# Mutating a nanobody against a YCII-related domain-containing protein

The starting design is a nanobody that sits against a YCII-related domain-containing protein, mainly using CDR1, CDR2 and nearby framework residues.

Target sequence: MFVISLNYLVELERVDRAIPAHTAWLEENFADGVFLASGRKIPRTGGIILAAGVDRKELDRRLAADPFQTAGIAEYSVTEFEPSKFKTGLSLN

Starting nanobody: QVQLVESGGALVQPGGSLRLSCAASGFTLSNYVTRWYRQAPGKEREWVAGMGINPSATSYEDSVKGRFTISRDDARNTVYLQMNSLKPEDTAVYYCNVDLDRSYWGQGTQVTVSS

A model of the two together, with the target as the first chain:
Amino acid sequence: MFVISLNYLVELERVDRAIPAHTAWLEENFADGVFLASGRKIPRTGGIILAAGVDRKELDRRLAADPFQTAGIAEYSVTEFEPSKFKTGLSLN
Amino acid sequence: QVQLVESGGALVQPGGSLRLSCAASGFTLSNYVTRWYRQAPGKEREWVAGMGINPSATSYEDSVKGRFTISRDDARNTVYLQMNSLKPEDTAVYYCNVDLDRSYWGQGTQVTVSS
């Protein structure tokens, strides 16, 4: 399972202009079952994506297709972890 | 006490070069994204360049790409903007910016490009 941290390199106006394309990319990866959750950081310095069901190489290929990556909007930091506890009723599927 | 102090602004001729510095104190600069902005008289402040926590992750506004280079010296806790091939339209006050718990800005340094 992976935690992906995005940090915006650019102003929020440029982030906002690219959000529709980024959202479409998110939706594809949610539909594939690879992304489990995503959201904005507080304060709004970037975003977080939770992913599972692929290895790191496949994750990196998917991240490289993010419009935020190709437009130079964000940098990515990836942490892999092995989940050992879940809240009852949390669905990963 | 988070503090950012820009320096290095000057009057230069078109085609000239300058290096701006932004010295940070009260936090470790290399743990955050660092950005340069500029504001020309009568205009809104605009983003110019950004550097990620990874210093190879850089991004530039289209009009400065290939002319400006952002860099960082972790030992000095300082970020730089190398500005080459300066044009009159680069005339502005230049600010560095970091977002921690809130957005922090320096006081700015004036760059004037004039013949």

Numbering is sequential along each chain and follows no antibody scheme. Every structure and binding outcome here comes from computation rather than experiment.

The binder's Val33, Tyr37, Trp47 and Ser59 cover the target stretch from Tyr8 to Glu11. Binder residues Arg35, Trp47 and Ser59 hydrogen-bond to the target backbone at Tyr8, Leu9 and Gly72, respectively. In CDR2, Ala57 rests on target Glu75, which also hydrogen-bonds to the backbone of binder Ile53 and Asn54. Framework Glu61 forms a salt bridge with target Arg14.

## Trial 1: I53N + D99L

With I53N + D99L, predicted affinity falls sharply from the start. Binder Ile53 bonds to target Glu75 through its backbone, while Asp99 in CDR3 grazes target Thr45. Asparagine could keep that backbone bond, so the contacts offer no clear explanation, and the variant cannot be placed reliably.

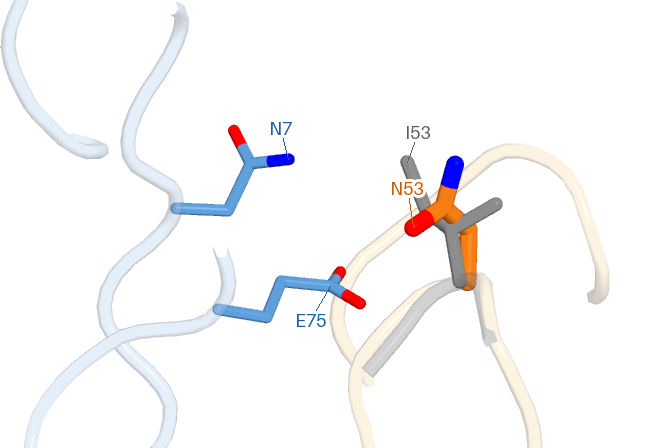
I53N overlaid on the earlier pose, with the old side chain gray, the new one orange, and target Asn7 and Glu75 blue. Here and below, any dashes link polar atoms that lie close in one sampled model; the text counts only contacts that most of the models share.

## Trial 2: G52D + T58I

G52D + T58I is predicted to be very harmful. Both CDR2 positions lightly touch target Leu9, and Gly52 also borders target Glu75. The variant's placement is uncertain, but aspartate may crowd this spot and repel the glutamate.

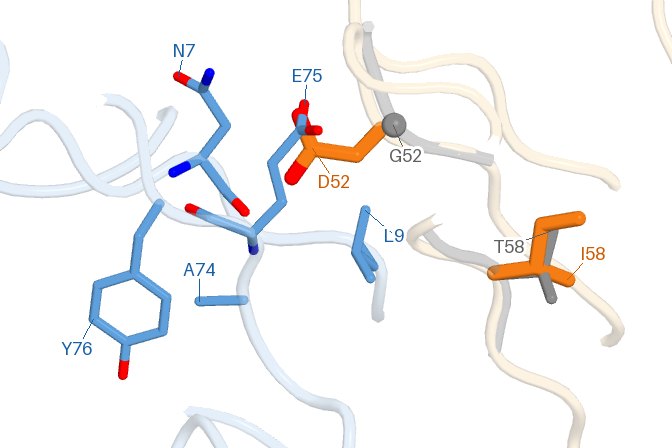
G52D + T58I overlaid on the earlier pose, near target Leu9 and Glu75.

## Trial 3: I53T + L100R

I53T + L100R is expected to enhance affinity. Binder Thr53 keeps the backbone bond to target Glu75 and adds a side-chain hydrogen bond, as its hydroxyl can donate to a carboxylate where isoleucine cannot. In CDR3, Leu100 only skims target Pro43, and Arg100 skims Pro43 and Thr45. The new bond is a plausible cause, although neither mutation is tested alone. Both carry forward into the running best.

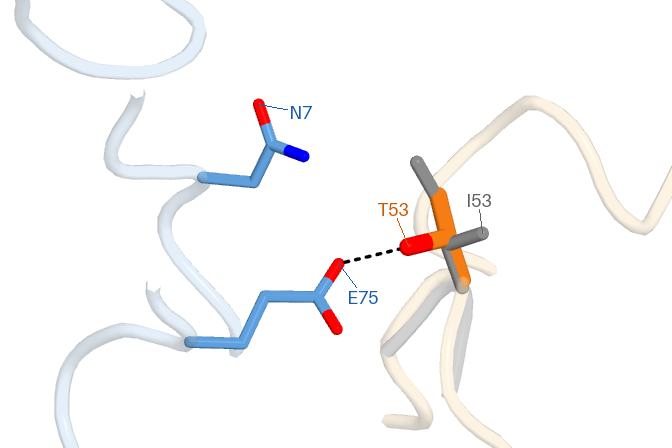
I53T beside target Asn7 and Glu75.

## Trial 4: G52A + S59N

The G52A + S59N variant is expected to be a much weaker binder than the running best. Binder Ser59 lies against target Leu9 and bonds to the Gly72 backbone, a fit the longer asparagine may spoil. Alanine's methyl group might also crowd position 52. No dependable pose emerges to separate these ideas.

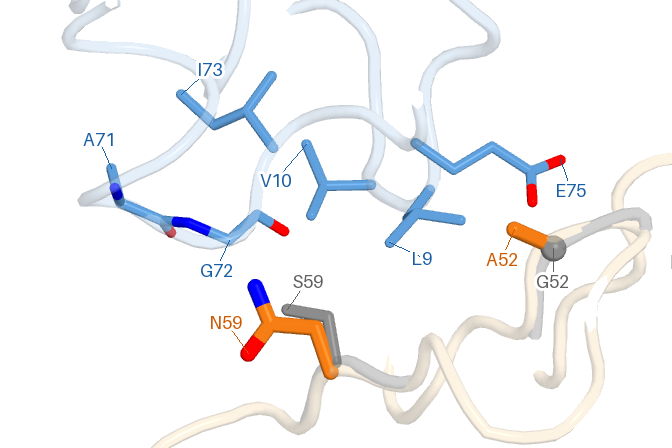
G52A + S59N overlaid on the earlier pose, near target Leu9, Gly72 and Glu75.

## Trial 5: G52S + D101Y

G52S + D101Y is predicted to weaken binding greatly. Binder Asp101 in CDR3 only brushes target Pro43, and the variant's contacts are unresolved. Replacing binder Gly52 is the common thread with trials 2 and 4, suggesting that CDR2 needs glycine's small size or backbone freedom.

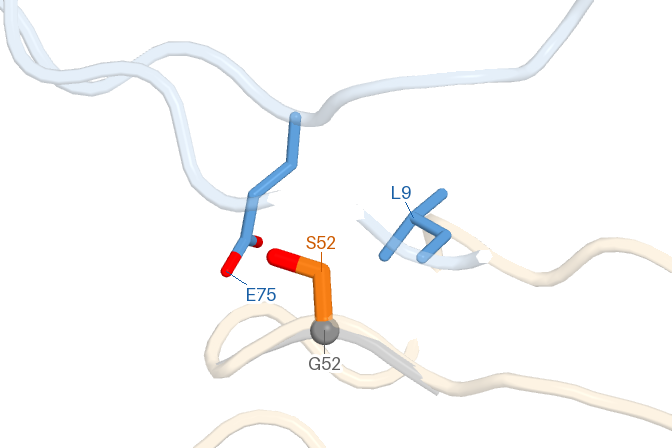
G52S overlaid on the earlier pose, near target Leu9 and Glu75.

## Trial 6: R35K + M51I

With R35K + M51I, predicted affinity rises. Binder Arg35 in CDR1 bonds to the backbone of target Tyr8, whereas Lys35 bonds to that of Val10, in the adjoining loop. Lysine keeps the positive charge on a shorter side chain, which may suit this loop better. Binder position 51 grazes target Leu9 before and after. The credit belongs to the pair, and both join the running best.

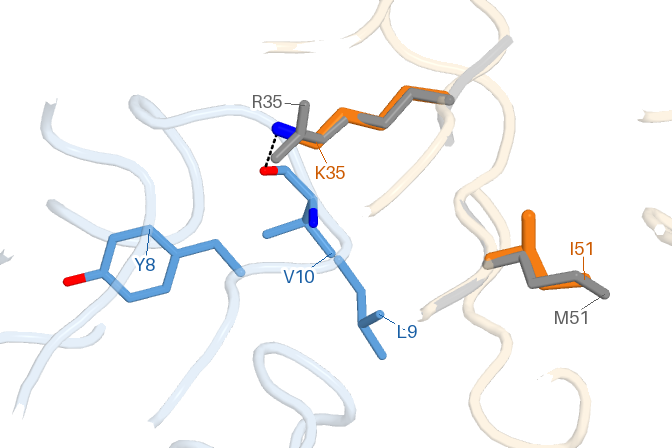
R35K + M51I beside target Tyr8, Leu9 and Val10.

## Trial 7: G52D + S59M

G52D + S59M is expected to reduce affinity severely. Methionine lacks the hydroxyl with which binder Ser59 bonds to target Gly72, and Asp52 would bring negative charge toward target Glu75. Either could matter, but the modelled arrangement is too uncertain to tell.

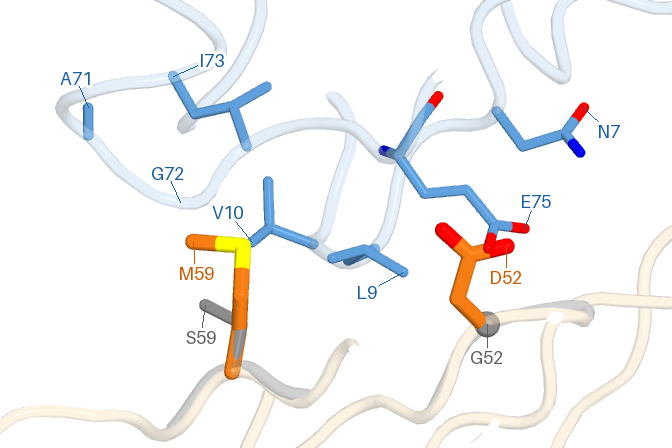
G52D + S59M overlaid on the earlier pose, near target Leu9, Gly72 and Glu75.

## Trial 8: G52S + N54F

For G52S + N54F, predicted affinity falls steeply. Binder Asn54 holds target Glu75 through its backbone, a contact that depends on loop shape. A bulky phenylalanine or the loss of nearby Gly52 could distort CDR2, though no trustworthy pose shows this.

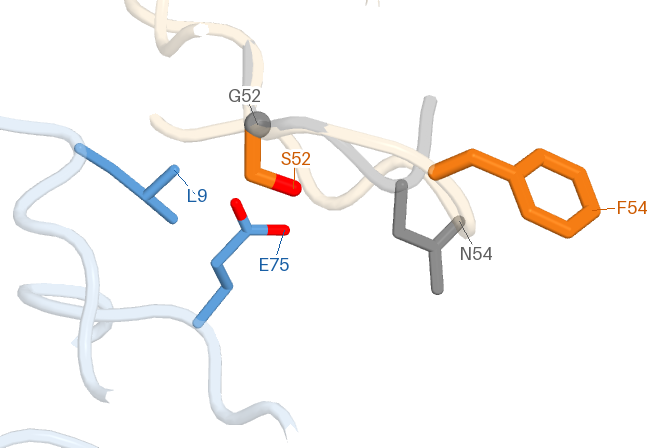
G52S + N54F overlaid on the earlier pose, near target Leu9 and Glu75.

## Trial 9: K35Q + A57Y

K35Q + A57Y is predicted to be strongly harmful. Glutamine removes the charged group that binder Lys35 offers the backbone of target Val10. Tyrosine may be too large where binder Ala57 meets target Glu75. The new contacts cannot be established.

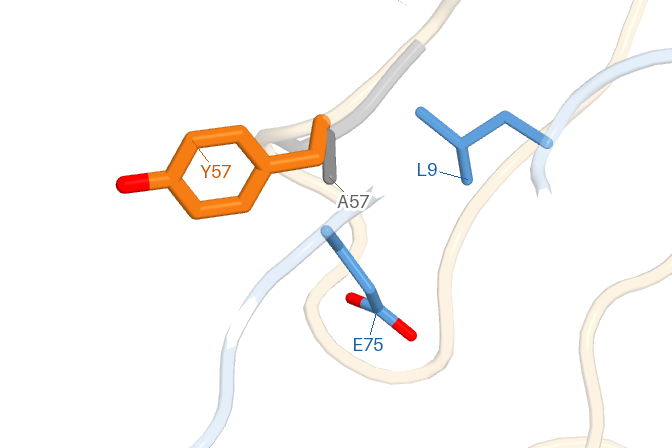
A57Y overlaid on the earlier pose, near target Leu9 and Glu75.

## Trial 10: G50I + T58A

G50I + T58A is expected to make a far weaker binder. Both CDR2 residues have only marginal contact with target Leu9, and the variant's position is in doubt. Branched isoleucine may not fit where glycine sits, while alanine may support the binder's strand less well than threonine.

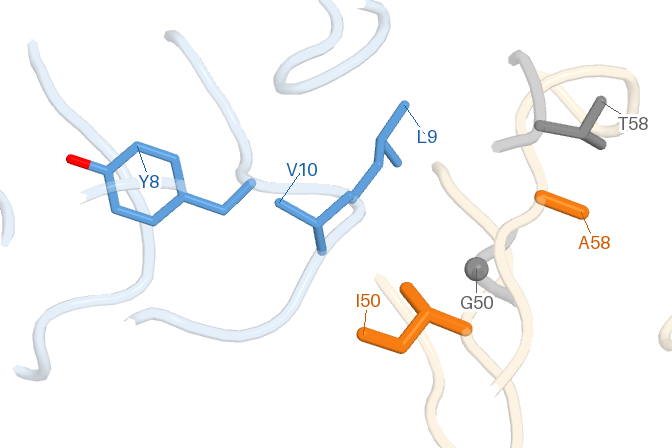
G50I + T58A with target Tyr8, Leu9 and Val10.

## Trial 11: D99K + R100G

D99K + R100G is predicted to weaken binding markedly. Binder Asp99 and Arg100 just reach target Thr45 and Pro43, respectively, which hardly explains so large a loss. The variant has no reliable placement; perhaps charge reversal and a flexible glycine unsettle CDR3.

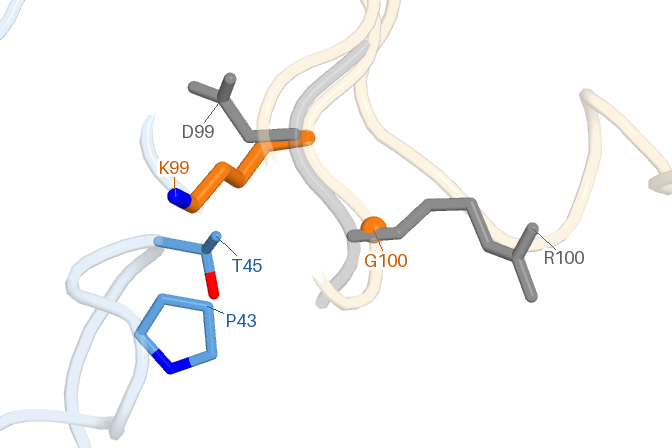
D99K + R100G overlaid on the earlier pose, near target Pro43 and Thr45.

## Trial 12: D99P + D101S

With D99P + D101S, predicted affinity falls far below that of the running best. The new residues keep the faint contacts with target Thr45 and Pro43, but binder Val33 no longer rests against target Tyr8. Proline restricts the backbone, so a reshaped CDR3 may be disturbing how CDR1 sits.

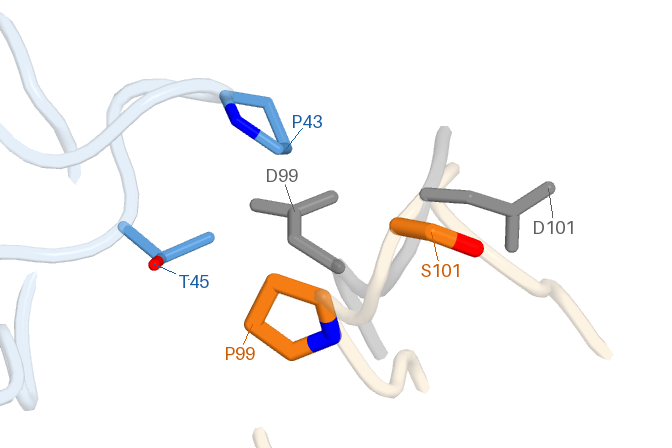
D99P + D101S beside target Pro43 and Thr45.

## Trial 13: K35A + G52I

K35A + G52I is expected to reduce affinity greatly. Alanine cannot reproduce the bond from binder Lys35 to target Val10, and isoleucine adds bulk near target Leu9 and Glu75. Without a credible pose, both remain possible causes.

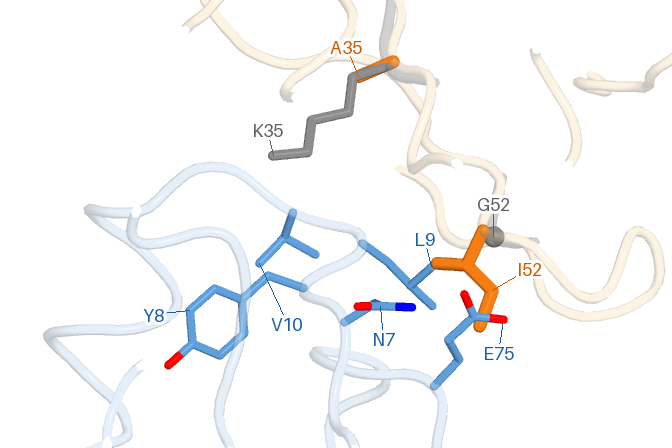
K35A + G52I overlaid on the earlier pose, near target Leu9, Val10 and Glu75.

## Trial 14: G52P + S59G

The pair G52P + S59G is predicted to be highly harmful. Proline would stiffen CDR2, while glycine removes the side chain with which binder Ser59 meets target Leu9 and Gly72. How this variant sits is unclear.

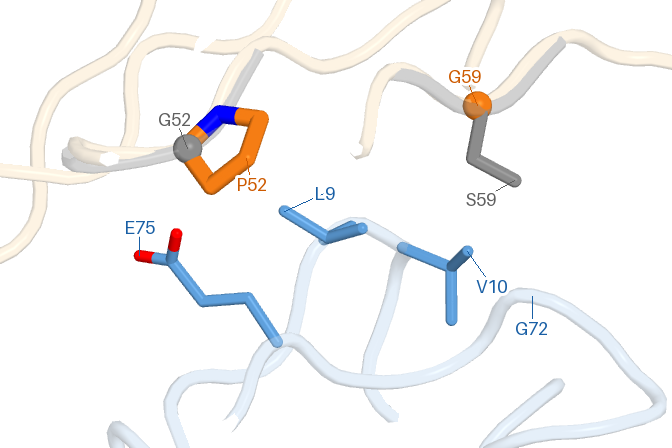
G52P + S59G overlaid on the earlier pose, near target Leu9, Gly72 and Glu75.

## Trial 15: D99G + D101R

The D99G + D101R variant is expected to be a much weaker binder. Light contacts with target Thr45 and Pro43 persist, so they do not explain the result. Together with trials 1, 11 and 12, this suggests that binder Asp99 may help shape CDR3.

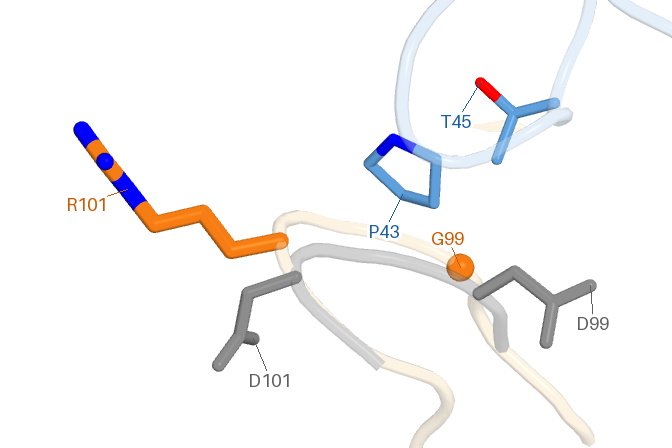
D99G + D101R beside target Pro43 and Thr45.

## Trial 16: G52H + T58M

G52H + T58M is predicted to weaken binding severely. Binder Gly52 and Thr58 only brush target Leu9, and both replacements are larger. Crowding in CDR2 is plausible, although the new geometry is undetermined.

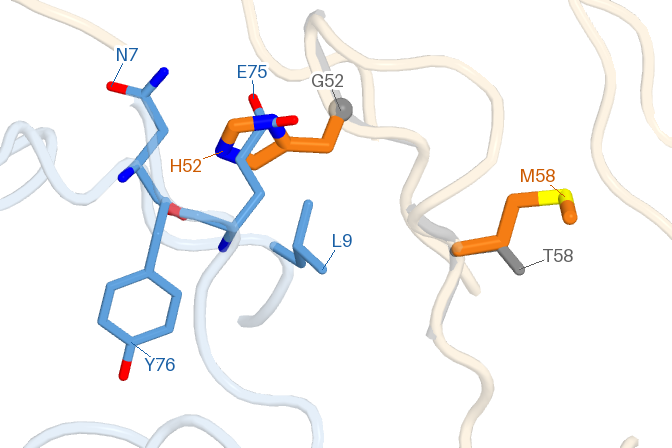
G52H + T58M overlaid on the earlier pose, near target Leu9 and Glu75.

## Trial 17: G52H + D101T

With G52H + D101T, predicted affinity falls sharply. Threonine removes a charge near target Pro43, histidine adds a ring near target Leu9 and Glu75, and the complex cannot be modelled with confidence. His52 fares poorly with either partner mutation, which fits a need for glycine there.

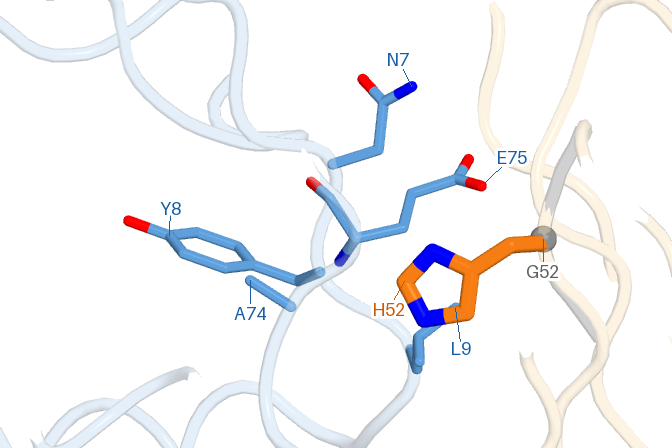
G52H overlaid on the earlier pose, near target Leu9 and Glu75.

## What this target wants from a binder

The overall best is the trial 6 design, carrying R35K + M51I + I53T + L100R. It has a confidently modelled interface and is expected to be a much stronger binder than the start.

Final nanobody: QVQLVESGGALVQPGGSLRLSCAASGFTLSNYVTKWYRQAPGKEREWVAGIGTNPSATSYEDSVKGRFTISRDDARNTVYLQMNSLKPEDTAVYYCNVDRDRSYWGQGTQVTVSS

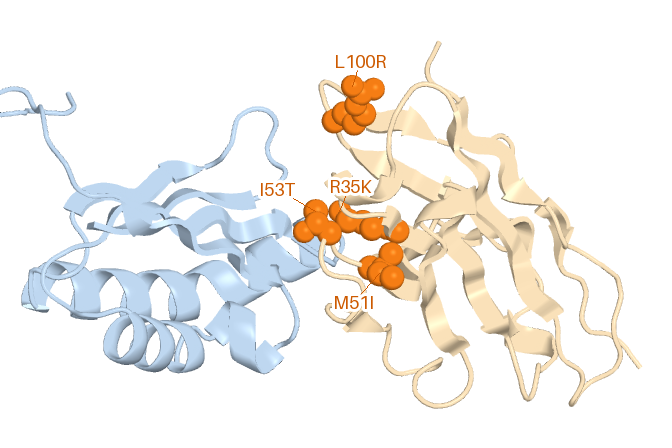
The final complex, with the target pale blue, the binder pale orange and side chains that differ from the start as orange spheres.

The predictions favor covering the target's Asn7 to Glu11 stretch with hydrophobic and aromatic side chains, here binder Val33, Tyr37 and Trp47, with the tryptophan also reaching target Arg14. They also favor hydrogen bonds to the target backbone: binder Lys35 to Val10, Trp47 to Leu9, and the small, polar Ser59 to Gly72. Around target Glu75, the preferred CDR2 offers backbone bonds from Thr53 and Asn54, a hydroxyl at position 53 and a compact Ala57.

The predictions argue against replacing binder Gly52 or Asp99, even though both make little contact with the target. Variants that replace binder Thr58, Ser59 or Asp101, remove the charge at 35, or add bulk at 50, 54 or 57 also fare badly. Because every mutation comes paired with another, these preferences are inferences, best supported where the same outcome recurs with different partners.